User: The target is a HEAT repeat domain-containing protein from Streptomycetaceae.

Target sequence: MVLREGQNPEDVEEVIRALGGSEDTRVVREFFGGRREVEWPIGDDLKLVQGEDGTSHCRYVQVLGDDEDDVMAAIESCEESLRPWSYEDLIRFYDLASGSEEGPHAVLRLALGAPPSPDDDFVARVLKSLGSSDPEIRDAGVLAAATYALSAFVPRLSELASSDADPEVRDTARATLEAYAGAGLT

Starting minibinder: MFTEQDEKILEKVKEIVKNIKNQEDVDKAIDKFNELIKIASPSMKNVIIATMMLVQGMAREGIYGPKL

Co-folded model of the target and the binder:
């Protein structure tokens, strides 16, 4: 779930407490690449994650757990209280911004808010960013492919890694392909 | 370009990913990756960062380790 700009972090914490989260049990995690996450246990094998992506500056909420029904119930409670951007909203924002200075942020937000099952609308837009004439948009497309990994991206990532004109795009694509190989996607 | 140390780090990263079976293993893997990144070259840091992003993204979909 991608939060709207201006969503108050205290409102997110209030929803977390209503779901059973506690200050005493929360865990802060920092990731290289500028992502920072606060994890809130909210039940047996269930937790809520509040995060910020350092590249896109997107704030997001995720629910993680072993029981799919518990995860979905918590997601629904978060959506009712926080009114995050819908997937349709993120698709619309991508289409409005993909060729502009906002293009890199649009594809990264889309990847962070994409549904659990990949669809053709998502895949097509990541591939479009990977084929952009703007190297900053291509690089963001590669980061989106690292955020939401699909074997469908491998042929385009391989082309970028071997022959893209921009050295940062080549380097990012090579790193992403190495991660894909480690996960068995190539 | 990968150094000899980077190649050792990469083998550790691959083994860690292979053994992820649940969310607890993902959390432990992220902690190990944050330690490995401290001694990695710039190129290997990028691989570790991409791996962390990928592992978390797959966990959000309920996909872990050997089932990838």
């Amino acid at each position: 779930m991608v939060l709207r700009e201006g969503q108050n972090p205290e409102d997110v914490e209030e929803v977390i407490r209503a779901l059973g989260g506690s200050e005493d049990t929360r865990v802060v995690r920092e990731f290289f690449g500028g992502r920072r996450e606060v994890e809130w246990p909210i039940g047996d094998d269930l937790k809520l994650v509040q995060g910020e992506d350092g590249t896109s500056h997107c704030r997001y909420v995720q629910v993680l757990g072993d029981d799919e029904d518990d995860v979905m119930a918590a997601i629904e409670s978060c959506e009712e209280s926080l009114r995050p951007w819908s997937y349709e909203d993120l698709i619309r924002f991508y289409d409005l911004a993909s060729g502009s200075e906002e293009g890199p942020h649009a594809v990264l937000r889309l990847a962070l808010g994409a549904p659990p099952s990949p669809d053709d609308d998502f895949v097509a837009r990541v591939l479009k960013s990977l084929g952009s004439s703007d190297p900053e948009i291509r690089d963001a497309g590669v980061l989106a492919a690292a955020t939401y990994a699909l074997s469908a991206f491998v042929p385009r990532l391989s082309e970028l890694a071997s022959s893209d004109a921009d050295p940062e795009v080549r380097d990012t694509a090579r790193a992403t392909l190495e991660a894909y190989a480690g996960a068995g996607l190539t | 370009m990968f150094t000899e140390q980077d190649e050792k780090i990469l083998e550790k990263v691959k083994e860690i990913v292979k053994n992820i079976k649940n969310q607890e293993d993902v959390d432990k893997a992220i902690d190990k990756f944050n330690e490995l990144i401290k001694i990695a070259s710039p190129s290997m840091k990028n691989v570790i960062i991409a791996t962390m992003m990928l592992v978390q993204g797959m966990a959000r979909e309920g996909i872990y380790g050997p089932k990838l």

Reply: Every structure and binding outcome here comes from prediction, with nothing measured.

User: What does E61Q do in the binder's third helix?

Reply: It is superior to the start by the score and becomes the best design so far. E61 hydrogen-bonds to target Y148 and rests against it and P116, while Q61 keeps only the Y148 packing. The contacts don't explain the gain, though shedding a negative charge may suit this acidic target.

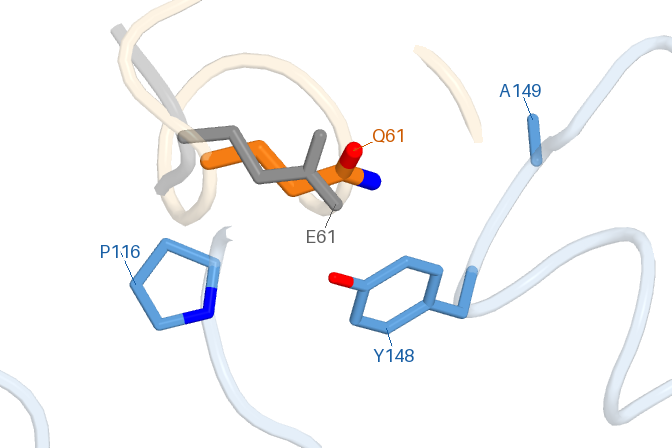
E61Q near target P116 and Y148, with the old side chain gray, the new one orange and target residues blue. The close-ups each come from a single predicted structure, whose polar contacts are dashed; only those that persist from model to model count as bonds in the text.

User: And R60K next door?

Reply: The score is essentially unchanged, so R60 stays. Arginine forms a salt bridge with target E37 and a hydrogen bond with Q62, but lies near the positive R35. Lysine simply packs against target Q62 and L64, so the lost attractions and relieved repulsion may cancel.

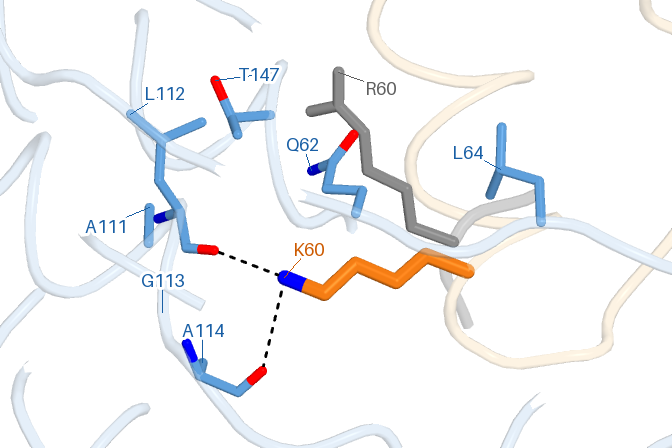
R60K with target Q62, L64 and L112.

User: What about L68Y, at the binder's tail?

Reply: This variant is level by the score and is not kept. Leucine touches target G184, whereas tyrosine lies against target E68 and hydrogen-bonds to the backbone of D66. The tail seems to trade one foothold for another.

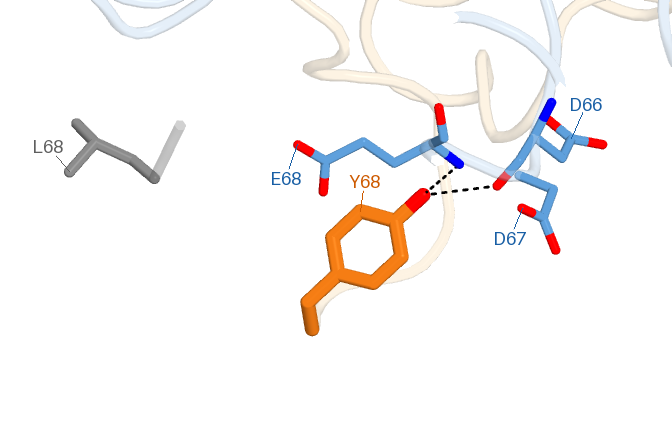
L68Y near target D66, D67 and E68, with the old binder laid onto the new pose.

User: How does L10F fare in the first helix?

Reply: By the score it is inferior to the best design so far. The ring keeps leucine's contact with target E178 and reaches G182, as binder K14 now does too. These added contacts leave the decline unexplained.

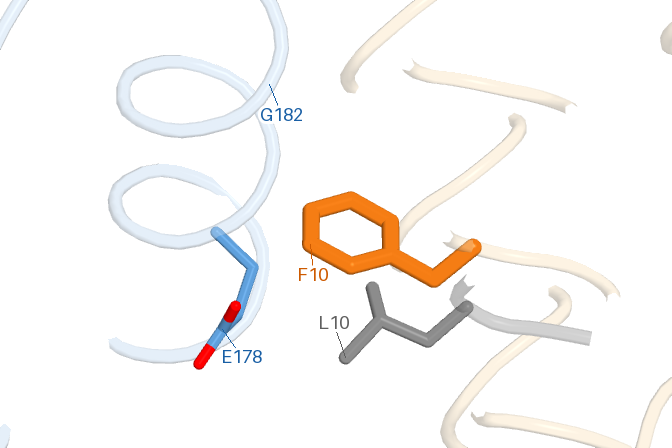
L10F beside target E178 and G182.

User: What happens with N46S+Q61E+K67R?

Reply: The combination is inferior by the score. In the third helix, binder residue 46 still only grazes target A175, and in the tail, residue 67 keeps its backbone hydrogen bond to A183. E61 regains its hydrogen bond to target Y148, while binder R60 loses its own to Q62. Undoing E61Q may contribute, but no replacement is isolated here.

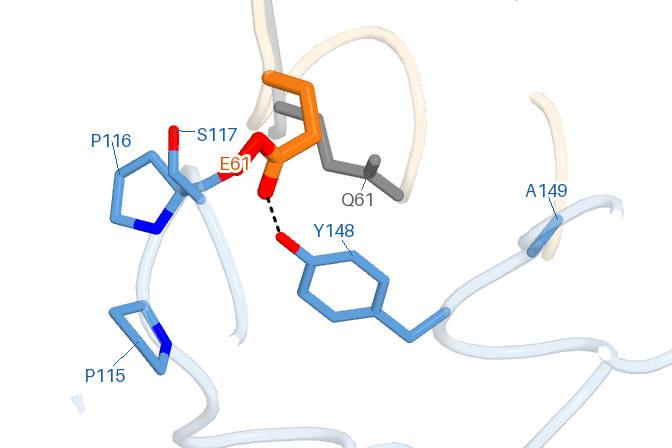
Q61E near target P116 and Y148.

User: And L10F+Q61M+K67Q?

Reply: This one is also inferior by the score. F10 stays on target E178, and M61 adds P116 to the Y148 contact. However, Q67 loses the backbone bond to target A183, and binder R60 no longer hydrogen-bonds to Q62. Those losses may matter, as may L10F, which already does harm alone on this design.

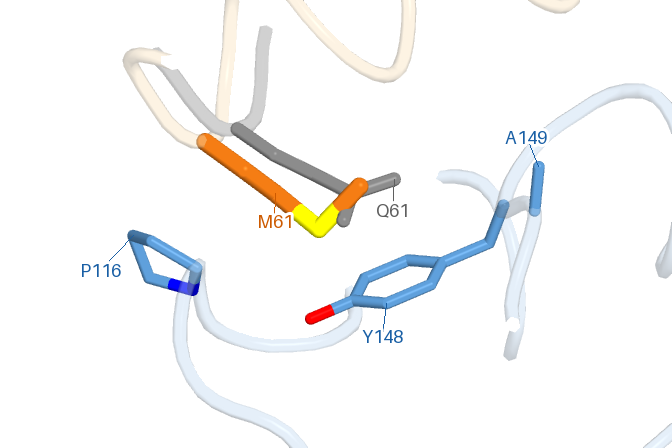
Q61M beside target P116 and Y148.

User: What of M53Y+L54Y+Q61K, all in the third helix?

Reply: It is far inferior by the score, and the binder cannot be placed reliably. Beforehand, M53 touches target A146, Q61 touches Y148, and L54 nestles among A149, A179, Y180 and A183. Two bulky rings might crowd this surface, but there are no trustworthy new contacts to confirm that.

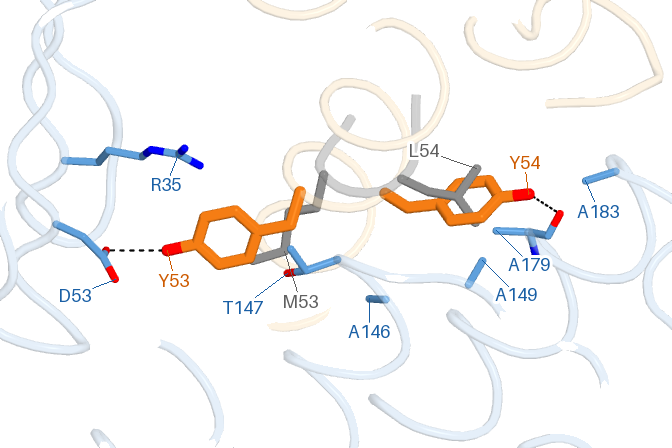
L54Y and M53Y with target R35, A146, A149, A179 and A183.

User: How about R60D+Q61P+Y64H?

Reply: The score marks it as inferior, and the pose shifts. D60 keeps a hydrogen bond to target Q62 but loses the E37 salt bridge. P61 leaves target Y148 for L64, and the binder's loop residue 64 goes from brushing G65 and D66 to brushing P116. Proline may strain the helix, and aspartate may suit this acidic area poorly, but their effects can't be separated.

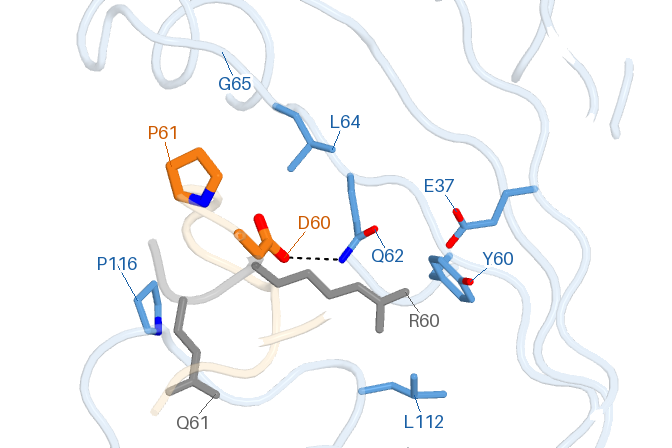
R60D and Q61P with target E37, Q62, L64 and P116.

User: What does R60W do?

Reply: It is far superior by the score and becomes the best design so far, alongside E61Q. Tryptophan gives up arginine's polar bonds and spreads across target Y60, Q62, L64 and L112. Binder Q56 also gains a hydrogen bond to target R35. Covering this largely hydrophobic patch probably drives the gain, since lysine also removes the clash of charges with R35 without helping.

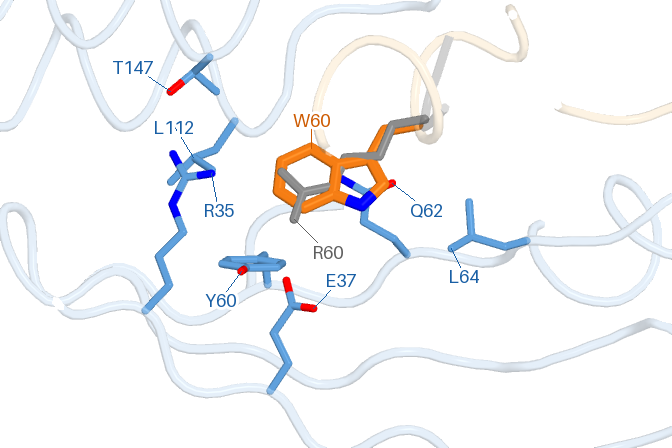
R60W among target Y60, Q62, L64 and L112.

User: And L54Y by itself?

Reply: The variant is far inferior by the score, with no dependable placement. L54 sits in a hollow lined by target A149, A179, Y180 and A183, and its backbone hydrogen-bonds to A146. Tyrosine is probably too large there, which could suffice to explain the earlier collapse involving L54Y.

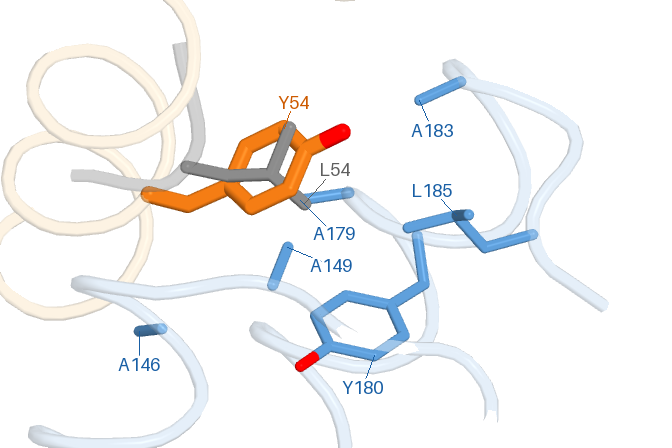
L54Y with target A146, A149, A179, Y180 and A183.

User: What about M53R?

Reply: It makes no real difference by the score, so M53 remains. Methionine packs against target L143 and A146. Arginine instead hydrogen-bonds to target T55 and the G33 backbone, but presses against the like-charged R35, and binder K14 loses its salt bridge to E178. Gains and losses appear to balance.

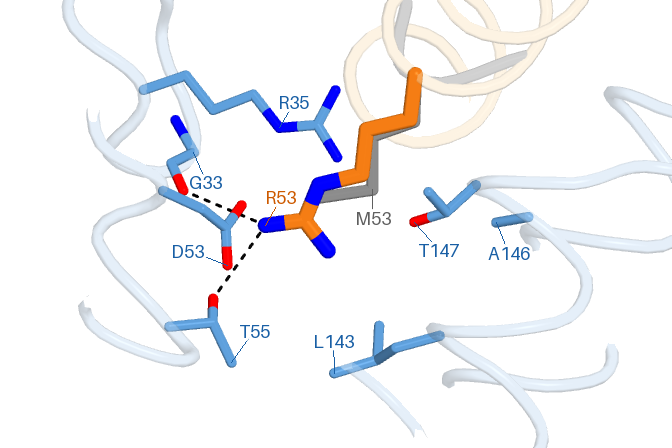
M53R with target G33, R35, T55, L143 and A146.

User: How does I49F+M53Y+W60F compare?

Reply: By the score, it is inferior. In the third helix, binder residue 49 moves from target F32 and G33 to G33 and G34. Y53 keeps methionine's contacts, adds target R35 and T147, and hydrogen-bonds to target D53. F60 retains only Q62, losing target Y60, L64 and L112. Uncovering that patch is a plausible cause, though the replacements arrive together.

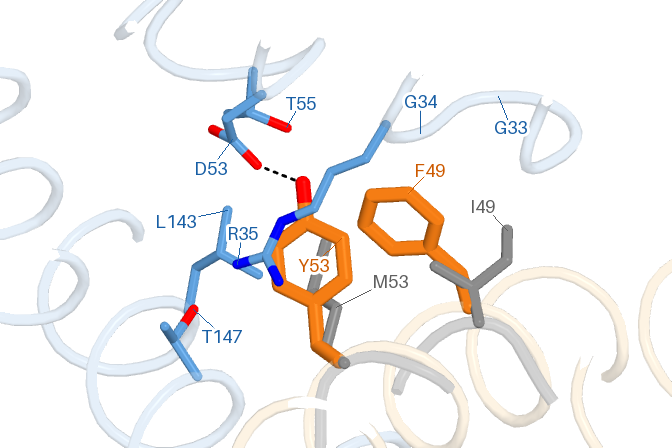
M53Y and I49F with target G33, G34, R35, D53, L143 and T147.

User: And I30L+N46K+L54I?

Reply: This variant is superior by the score, and all three replacements join the best design so far. In the second helix, L30 keeps the packing on target F31, while binder N34 and K38 gain contacts with F31 and F32. Where N46 only skims target A175, K46 forms a salt bridge to E168. I54 stays in the hollow with its backbone bond, trading packing on target A183 for A146. The new charge pair may help, but no single replacement can claim the credit.

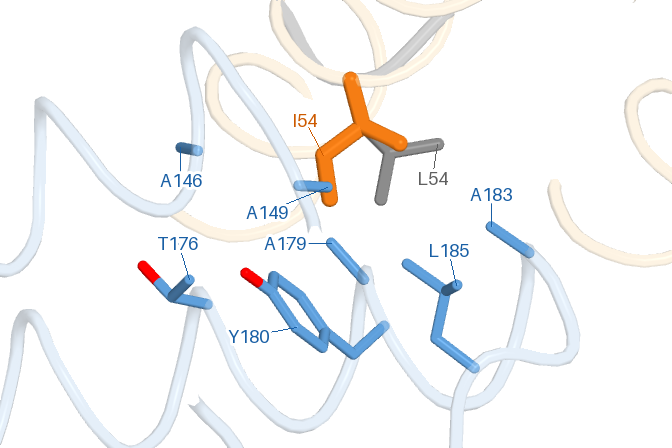
L54I with target A146, A149, A179, Y180 and A183.

User: What happens with I54T?

Reply: It is far inferior by the score. Threonine still touches target A146, A179 and Y180, but loses A149 and the backbone bond to A146. Binder L10 also comes away from target E178. A smaller, polar side chain probably fills this greasy hollow poorly.

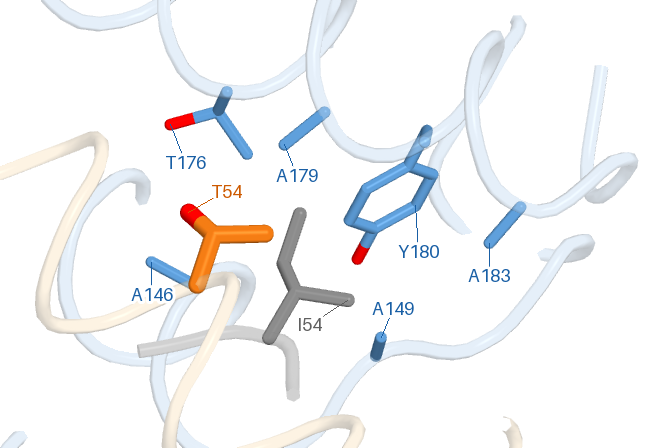
I54T with target A146, A149, A179 and Y180.

User: What does L10F do on the current design?

Reply: Here it is about even by the score, so L10 stays. The ring again adds target G182 to E178, but the salt bridges from binder K14 to E178 and K46 to E168 disappear. Its effect seems to depend on context, though neither setting shows a benefit.

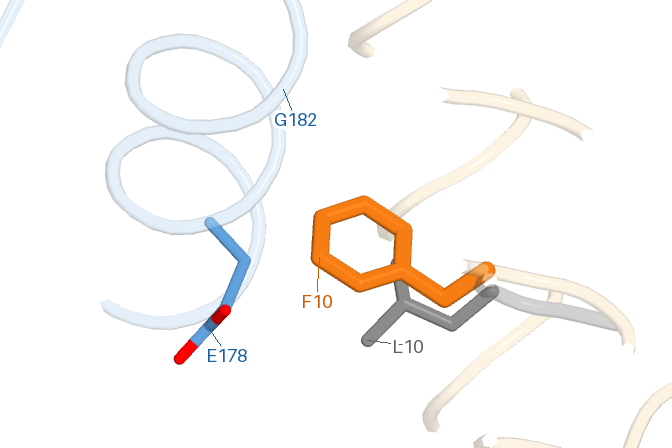
L10F next to target E178 and G182.

User: Which design is best overall, and what does this target want?

Reply: The best carries I30L+N46K+L54I+R60W+E61Q. It is far superior to the start by the score, with a confidently predicted interface.

Final sequence: MFTEQDEKILEKVKEIVKNIKNQEDVDKALDKFNELIKIASPSMKKVIIATMMIVQGMAWQGIYGPKL

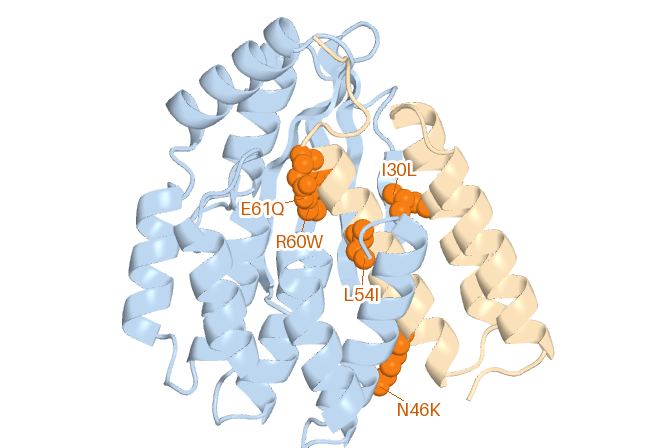
The final complex, with the target pale blue, the binder pale orange and the changed side chains as orange spheres.

The predictions most clearly favor tryptophan at binder position 60, covering target Y60, Q62, L64 and L112, and leucine or isoleucine at 54, filling the hollow by A146, A149, A179 and Y180. At 61, against target Y148, they prefer neutral glutamine to glutamate.

The modelled interface also rests on aliphatic binder residues 30, 37 and 49 against target F31 and F32. Salt bridges join binder K14, D27, D31 and K46 to target E178, K47, R29 and E168, respectively, though none is tested alone. Binder positions 53 and 68 tolerate arginine and tyrosine, respectively, without gain.

Above all, the predictions argue against tyrosine or threonine at 54. Phenylalanine at 10 offers nothing, and proline at 61 and aspartate or phenylalanine at 60 appear only in inferior combinations.